The target is the competence protein ComFB from Gammaproteobacteria, possibly a single domain of it: MVLRDTFMFEYEPTFSTDDLLNVSEVIVLSEIERLRQENHPDLPQTDIGLQDVAAIALNNMPPKYICSPIDKASPGEELRKEMDDLRRYARRQILKAIKRVKAHPHD

The starting binder is a nanobody of 117 residues: QVQLQESGGGLVEAGGSLRLSCLGSGLFADLLEVGWFRQAPGKEREFVASILLLRGSTNYADSVKGRFTISRDNAKNTVYLQMSSLKPEDTAVYYCAGFTTRSEIVWGQGTQVTVSS

In silico complex, binder last:
Amino acid sequence: MVLRDTFMFEYEPTFSTDDLLNVSEVIVLSEIERLRQENHPDLPQTDIGLQDVAAIALNNMPPKYICSPIDKASPGEELRKEMDDLRRYARRQILKAIKRVKAHPHD
Amino acid sequence: QVQLQESGGGLVEAGGSLRLSCLGSGLFADLLEVGWFRQAPGKEREFVASILLLRGSTNYADSVKGRFTISRDNAKNTVYLQMSSLKPEDTAVYYCAGFTTRSEIVWGQGTQVTVSS
């Protein structure tokens, strides 16, 4: 409890960040889940392998921060295009990550 | 594509409680955020509550703070709206909406909630 209550552990900004979202993170995780549902042959079957794929892909993604979009009216065409670009890029990074993890498995 | 279906609406007396469910089918992981909206007859649709599915952060309209709770169970592909201390003013069709990684909003069909005095 002490470490969780100390300045270093519990430091937070003085404004809410609850609505702050990195879209690239969700896109990568969503695309990996899609590959799992499709039974992609080279996708790792273990949590460790899936985490390795995700970490490699995420570290190569540009971040894209937005505030919670659902209450903010219809999404604009500019955001839609950016998210489409991020999705295409994420797919490439995930496929590269899969090849890397297959070549260097933890086991 | 992900599809959303609401359930749990009905007739309830003022002061009562009701839990709405929003079941997602298809690729649930494609959802960034799920929200509840409501529309009373002759009024514009209004925001009620939302939840970011990855971390569970929530947001509420002022009119429902302290009375409604949104939650998720990602393993069951479901988002819930627990409504308590219901008032006649809460009478509306409640819609579940999801914002996807394709920058689309997907809507459920709606479920009627009627609060009698």
């Amino acid at each position: 409890m002490v470490l969780r209550d100390t300045f270093m552990f519990e430091y937070e900004p003085t404004f809410s960040t609850d609505d702050l979202l990195n879209v690239s993170e969700v896109i990568v995780l969503s695309e990996i889940e899609r590959l799992r549902q499709e039974n992609h042959p080279d996708l790792p079957q273990t949590d460790i392998g899936l985490q390795d794929v995700a970490a490699i892909a995420l570290n190569n993604m540009p971040p894209k921060y937005i505030c919670s979009p659902i209450d903010k009216a219809s999404p604009g065409e500019e955001l839609r295009k950016e998210m489409d670009d991020l999705r295409r890029y994420a797919r490439r990074q995930i496929l590269k990550a899969i090849k890397r993890v297959k070549a260097h498995p933890h086991d | 594509q992900v599809q959303l279906q609401e359930s749990g609406g009905g007739l309830v007396e003022a002061g009562g409680s009701l839990r709405l469910s929003c079941l997602g089918s298809g690729l649930f992981a494609d959802l960034l955020e799920v929200g509840w909206f409501r529309q009373a007859p002759g009024k514009e649709r209004e925001f009620v509550a939302s939840i970011l599915l990855l971390r569970g952060s929530t947001n509420y309209a002022d009119s429902v703070k302290g009375r409604f709770t949104i939650s998720r169970d990602n393993a069951k592909n479901t988002v819930y709206l627990q409504m308590s201390s219901l008032k006649p003013e809460d009478t509306a069709v409640y819609y579940c909406a999801g914002f996807t990684t394709r920058s689309e909003i997907v809507w459920g069909q709606g479920t009627q909630v009627t609060v009698s005095s």

Residues are numbered sequentially along each chain, without an antibody numbering scheme. All structures and binding effects described here are predictions, and none has been measured.

The site combines helices and loops. The binder's CDR1 lies along the target helix bearing Val26, Ser30 and Arg34, and also reaches the target loop containing Ser68 and Ile70. CDR2 meets the target's Asp18, Asp19 and Glu25. CDR3 spans that same Ser68 loop and a helix bearing Arg80, Met83 and Arg87, while the binder's framework residues Phe37 and Phe47 rest against the loop.

The first mutant carries p.Ser103Ala in CDR3, and the computed result is tighter binding. Serine lies against the target's Arg80 and Met83, whereas alanine lies against Leu79 and Arg80. The serine hydroxyl has no hydrogen-bond partner on the target, so a methyl group may suit this largely aliphatic surface better. The binder's Arg102 also ends up farther from the like-charged target Arg91. This mutant becomes the best design so far.

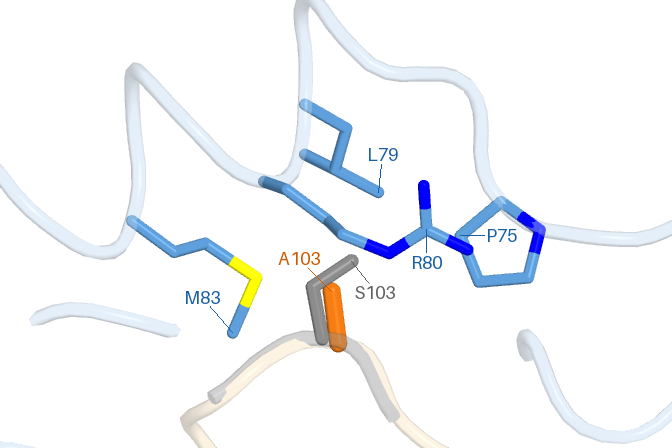
The site of p.Ser103Ala near target Leu79, Arg80 and Met83, with the old side chain gray, the new one orange and target residues blue. Only one of the repeated predictions is pictured each time, with dashes for its possible hydrogen bonds; the text goes by what most predictions agree on, which may be fewer bonds.

Together, p.Asp30Pro and p.Leu32Phe in CDR1 yield a binder predicted to grip far less firmly than the best design so far. Asp30 only grazes the target's Ser30, while Leu32 nestles against target Leu21 and Val26. The mutant has no reliable docked position. Proline could distort the loop, or phenylalanine could overfill the leucine's space. Both mutations are dropped.

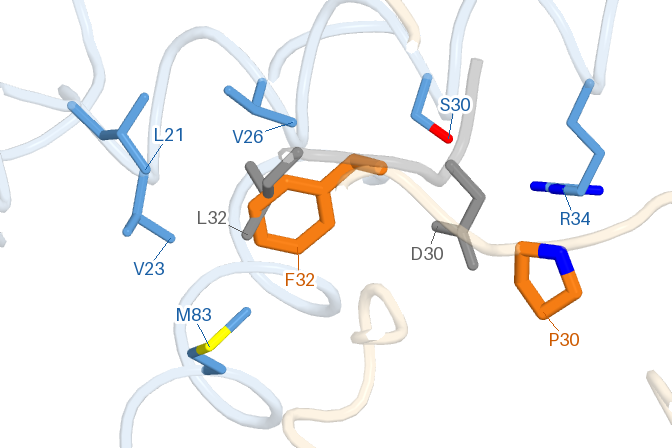
The mutations p.Asp30Pro and p.Leu32Phe near target Leu21, Val26 and Ser30.

According to the calculation, p.Phe99Glu in CDR3 severely compromises binding. The phenylalanine ring covers the target's Pro69, Ile70 and Pro75, but glutamate merely brushes Pro75. A carboxylate is costly to strip of water, and this nonpolar patch probably offers nothing in return. Phe99 stays.

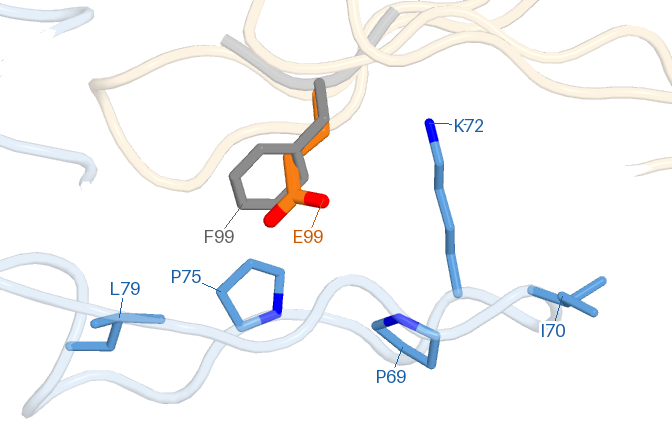
The mutation p.Phe99Glu beside target Pro69, Ile70 and Pro75.

The CDR3 pair p.Thr101Val and p.Arg102Tyr is likely an improvement. Valine keeps threonine's contact with target Ile27 and its backbone hydrogen bond to target Arg87, and now leans on Arg87 instead of Val26. At binder position 102, arginine sits close to the target's positive Arg34 and Arg87; tyrosine still rests on Arg87 and hydrogen-bonds to Arg34. The binder's Asp30 also gains a salt bridge to Arg34, and its Leu32 reaches target Val23. Relief of charge repulsion is a plausible contributor, although neither mutation is tested alone. Both join Ala103 in the best design so far.

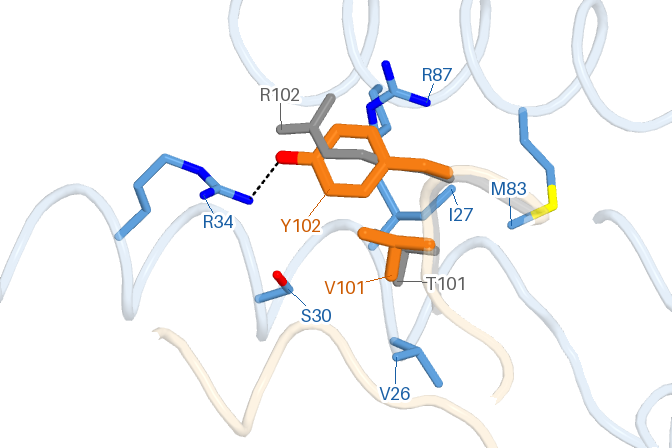
The mutations p.Thr101Val and p.Arg102Tyr near target Ile27, Arg34 and Arg87.

In this model, p.Val101Thr with p.Ala103Ser appears to leave the binder worse at binding. These mutations restore the starting hydroxyls while retaining Tyr102. Threonine keeps the backbone hydrogen bond to target Arg87 but no longer leans on that residue, and serine trades target Leu79 for Met83. The loss agrees with the earlier preference for alanine, but does not establish what valine contributes. Val101 and Ala103 remain.

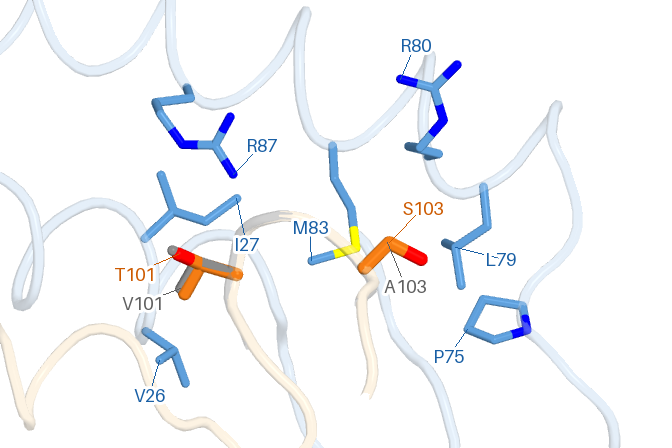
The mutations p.Val101Thr and p.Ala103Ser near target Ile27, Leu79, Met83 and Arg87.

Following p.Glu33Thr in CDR1 and p.Phe99Trp in CDR3, the target is expected to be bound less well than by the best design so far. The binder's Glu33 hydrogen-bonds to target Ser68 and to the backbone of Ile70, whereas threonine only rests against Ile70. Tryptophan keeps target Pro75 and exchanges Pro69 and Met83 for Ile66, Ile70 and Leu79. Whatever the larger ring offers, it apparently cannot repay the lost hydrogen bonds, and the pair is set aside.

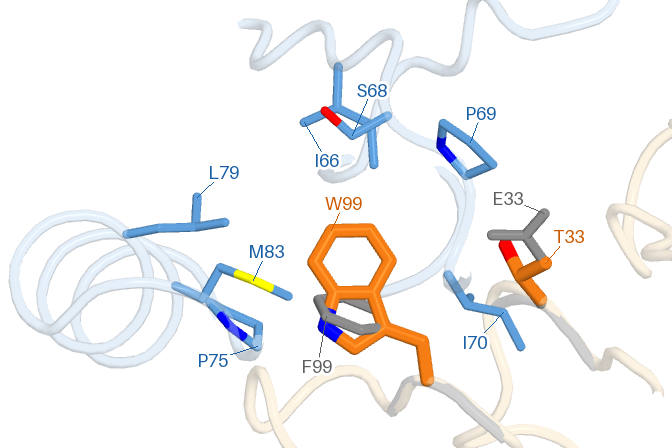
The mutations p.Glu33Thr and p.Phe99Trp near target Ile66, Ser68, Ile70 and Pro75.

For p.Glu33Lys with p.Gly35Arg, both in CDR1, the computed binding is much weaker. The model finds no dependable pose. Lysine cannot accept hydrogen bonds as glutamate does at the target's Ser68 loop, and arginine adds a long, charged side chain where glycine just skims target Ile70. Either could disrupt the fit, and neither is kept.

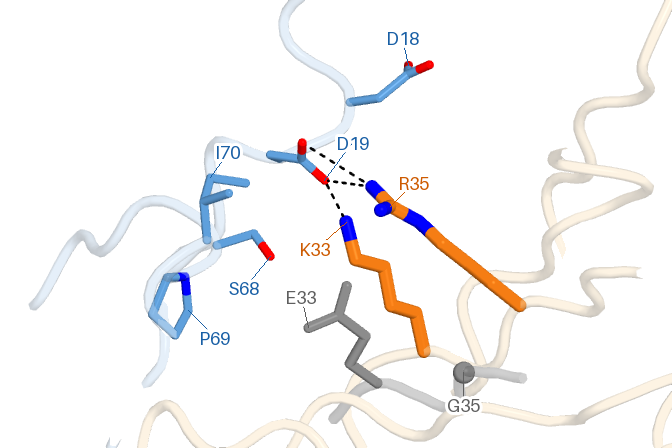
The mutations p.Glu33Lys and p.Gly35Arg facing target Ser68, Pro69 and Ile70.

Combining p.Gly35Pro in CDR1 with p.Phe99Leu in CDR3 gives a binder predicted to hold the target less firmly. Proline makes fuller contact with target Ile70 than glycine does. Leucine touches target Pro69 and Ile70 but gives up the ring's reach to Pro75 and Met83, and the binder's Asp30 loses a hydrogen bond to target Ser30. Reduced coverage or a strained backbone could be responsible. The best design so far is unchanged.

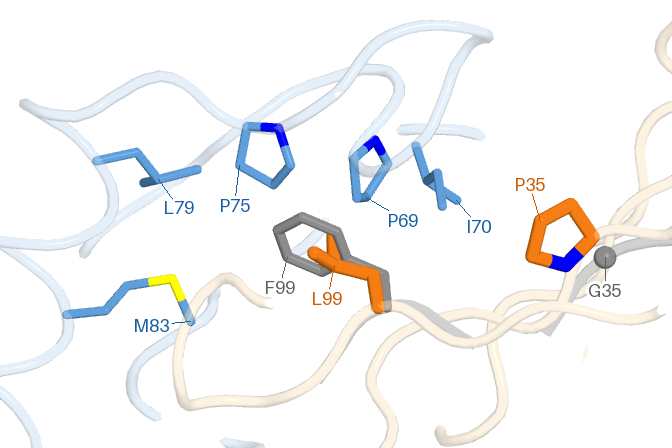
The mutations p.Gly35Pro and p.Phe99Leu near target Pro69, Ile70, Pro75 and Met83.

By the calculation, p.Thr100Asn in CDR3 appears to be neutral. Threonine and asparagine each make only glancing contact with target Met83, so this exchange of small polar residues changes little at the interface. Thr100 is retained.

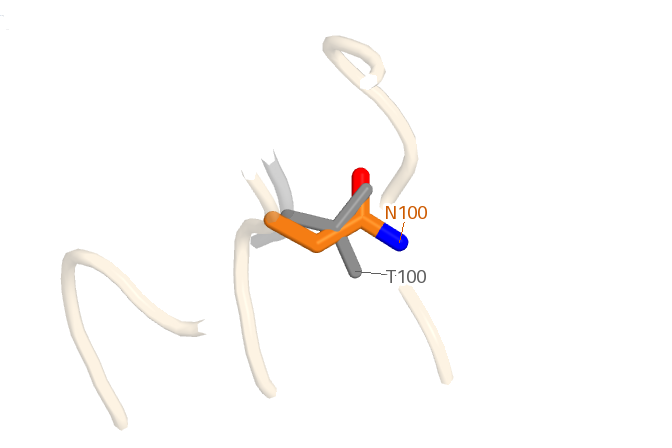
The mutation p.Thr100Asn, with no target residue close enough to be drawn.

The pairing of p.Val34Trp in CDR1 with p.Val101Tyr in CDR3 is likely a major setback. Val34 scarcely meets target Ile70, while Val101 fits against target Ile27 and Arg87. With large aromatic rings at both positions, no convincing complex emerges. Crowding is a reasonable suspicion, either within the nanobody or against the target helices. Both valines stay.

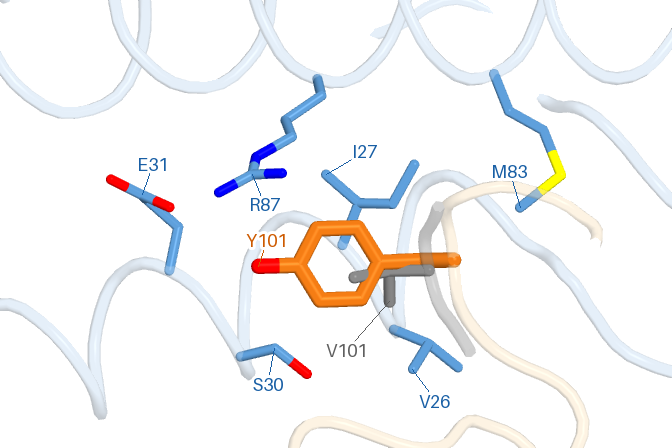
The mutation p.Val101Tyr near target Ile27, Met83 and Arg87.

In the model, p.Thr100Leu leaves the binder far worse at binding. Like threonine, leucine hardly touches target Met83, and the only contact lost is between the binder's Leu32 and target Val23. That does not explain so large a drop. Since asparagine is tolerated, CDR3 may need a small polar residue here to hold its shape. Leucine is not adopted.

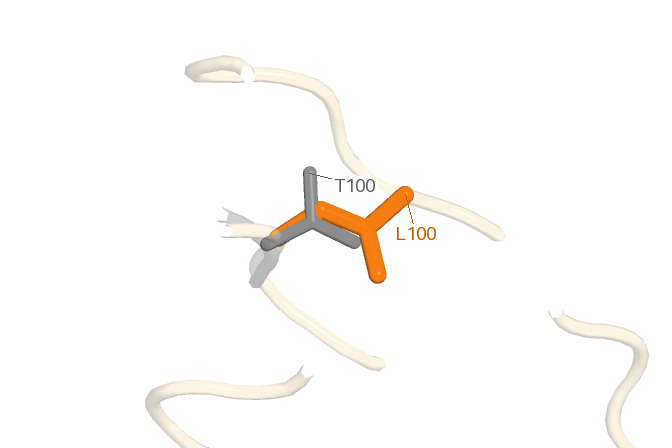
The mutation p.Thr100Leu, shown without target residues because none lies near enough.

After p.Val34Thr in CDR1 and p.Asn59Ile in CDR2, the target is expected to be held less well. Binder position 34 stays at the fringe of target Ile70. Asn59 hydrogen-bonds to target Asp19, and isoleucine can only press against it. Covering a carboxylate without giving it a partner is a plausible cost, though the threonine may also matter. Neither mutation is carried forward.

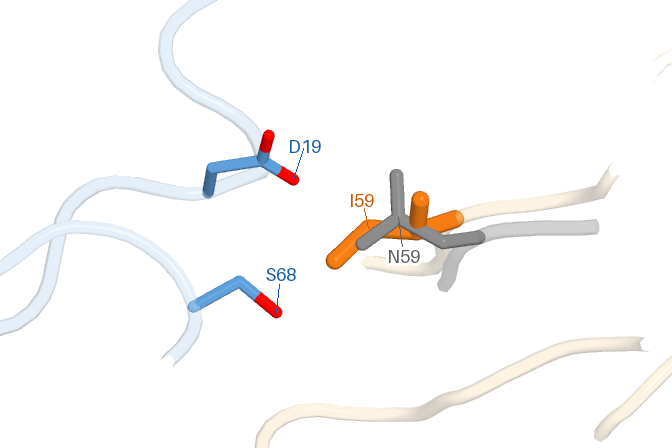
The mutation p.Asn59Ile beside target Asp19 and Ser68.

The computed effect of p.Arg55Lys in CDR2 with p.Ile105Thr in CDR3 is tighter binding. Arg55, which forms a salt bridge with target Glu25 in the starting design, by now only brushes target Leu20. Lysine hydrogen-bonds to the backbone of target Thr17 and Leu20 and lies along Asp18. Threonine gives up isoleucine's contact with target Pro75 and finds no stable replacement. The fit of lysine's compact ammonium group among backbone carbonyls suggests an explanation, but the two effects are not separated. Both mutations enter the best design so far.

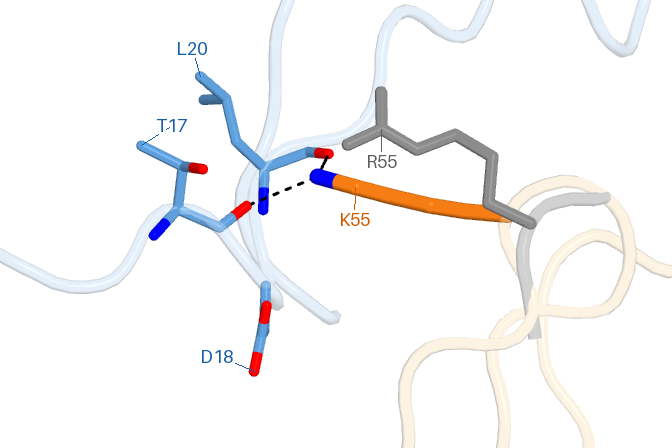
The mutation p.Arg55Lys beside target Thr17, Asp18 and Leu20.

On its own, p.Glu33Thr yields a binder predicted to grip far less firmly than the best design so far. Threonine again touches target Ile70 but loses the hydrogen bonds to Ser68 and the Ile70 backbone. With no accompanying mutation, the loss can be assigned to this position, where threonine is probably too short to reach the glutamate's partners. Glu33 stays.

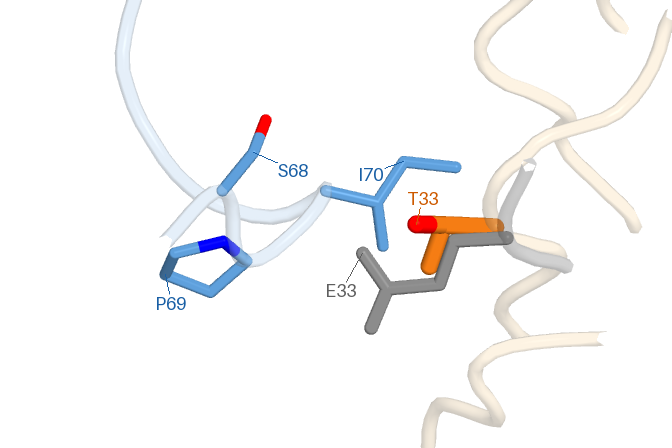
The mutation p.Glu33Thr facing target Ser68, Pro69 and Ile70.

The calculation suggests that p.Asp30Gln in CDR1 with p.Thr100Tyr in CDR3 greatly compromises binding. No trustworthy pose results. Neutral glutamine cannot reproduce Asp30's salt bridge to target Arg34, and tyrosine adds bulk at a position that hardly contacts target Met83 and already disfavors leucine. Either change might suffice, and both are discarded.

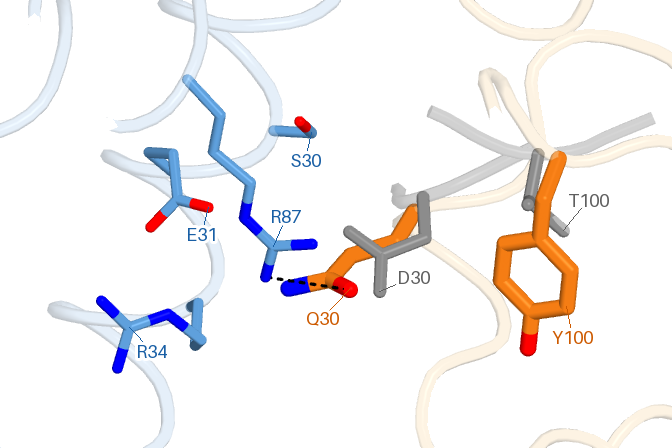
The mutations p.Asp30Gln and p.Thr100Tyr, with target Ser30, Arg34 and Arg87.

The single mutation p.Glu33Leu is likely a serious setback. Leucine rests on target Ile70 but cannot hydrogen-bond to its backbone or to Ser68. As with threonine, nonpolar contact seems a poor substitute for a carboxylate that reaches the loop's donors. The glutamate is kept.

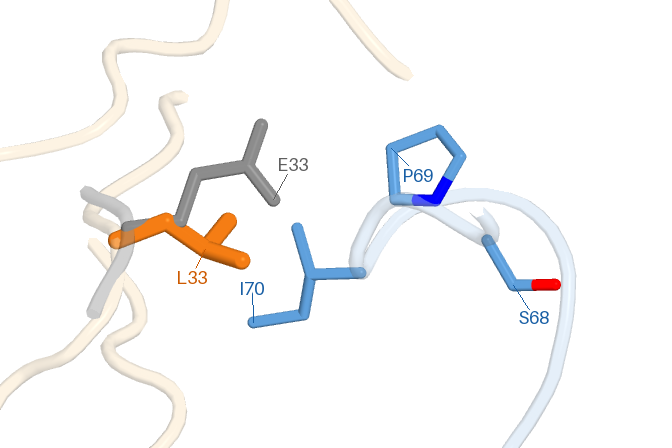
The mutation p.Glu33Leu against target Ser68, Pro69 and Ile70.

In this model, p.Phe99Met with p.Ala103Leu in CDR3 appears to make binding much worse. Methionine keeps target Pro69 and exchanges Pro75 for Ile70, while leucine reaches target Pro75 and Leu79 in place of alanine's contact with Arg80. Elsewhere, the binder's Asp30 gains a salt bridge to target Arg87 but approaches the like-charged target Glu31, and binder Leu27 and Phe47 lose contacts. Such scattered changes suggest that the whole binder shifts. Phe99 and Ala103 remain.

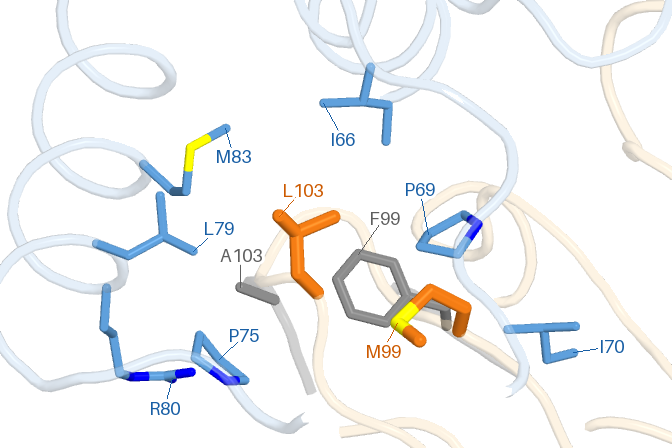
The mutations p.Phe99Met and p.Ala103Leu near target Pro69, Pro75, Leu79 and Arg80.

Following p.Ala29Asp in CDR1 and p.Tyr102Ser in CDR3, the target is expected to be bound far less well, and the model settles on no credible arrangement. Ala29 sits against the target's Ser30 and Glu33, where aspartate would bring like charges together. Serine removes the ring that lies on target Arg87. Both changes could contribute, and neither is retained.

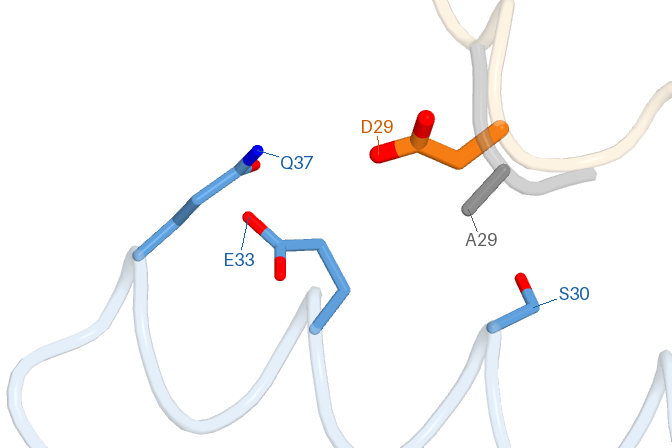
The mutation p.Ala29Asp beside target Ser30, Glu33 and Gln37.

The best design overall carries p.Arg55Lys, p.Thr101Val, p.Arg102Tyr, p.Ser103Ala and p.Ile105Thr. It is predicted to bind far better than the starting nanobody, with a confidently modelled interface.

Its sequence is: QVQLQESGGGLVEAGGSLRLSCLGSGLFADLLEVGWFRQAPGKEREFVASILLLKGSTNYADSVKGRFTISRDNAKNTVYLQMSSLKPEDTAVYYCAGFTVYAETVWGQGTQVTVSS

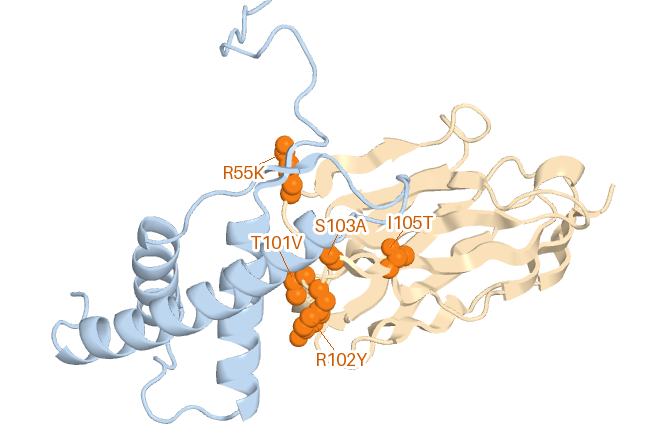
The final complex, with the target pale blue, the binder pale orange and side chains that differ from the start shown as orange spheres.

The predictions favor a binder that answers the target's Ser68 loop with both polar and nonpolar groups. The clearest requirements are glutamate at binder position 33, hydrogen-bonding to Ser68 and the Ile70 backbone, and a nonpolar side chain at 99, with phenylalanine over Pro69 and Pro75 doing best among the designs tried. Against the target helices they favor small alanine at 103 and, on evidence from paired mutations, valine at 101, tyrosine at 102, alanine at 29, leucine at 32 and aspartate at 30, the last facing target Arg34. Also on paired evidence, the acidic stretch around target Asp18 and Asp19 suits hydrogen-bond donors, namely lysine at 55 and asparagine at 59.

The predictions argue against a negative charge at binder position 99, loss of the carboxylate at 33, and large hydrophobic residues at 100, even though that position hardly meets the target. More tentatively, they discourage like charges near the target's Glu33, Arg34 and Arg87, proline in CDR1, and extra bulk at binder positions 32, 34, 35, 101 and 103.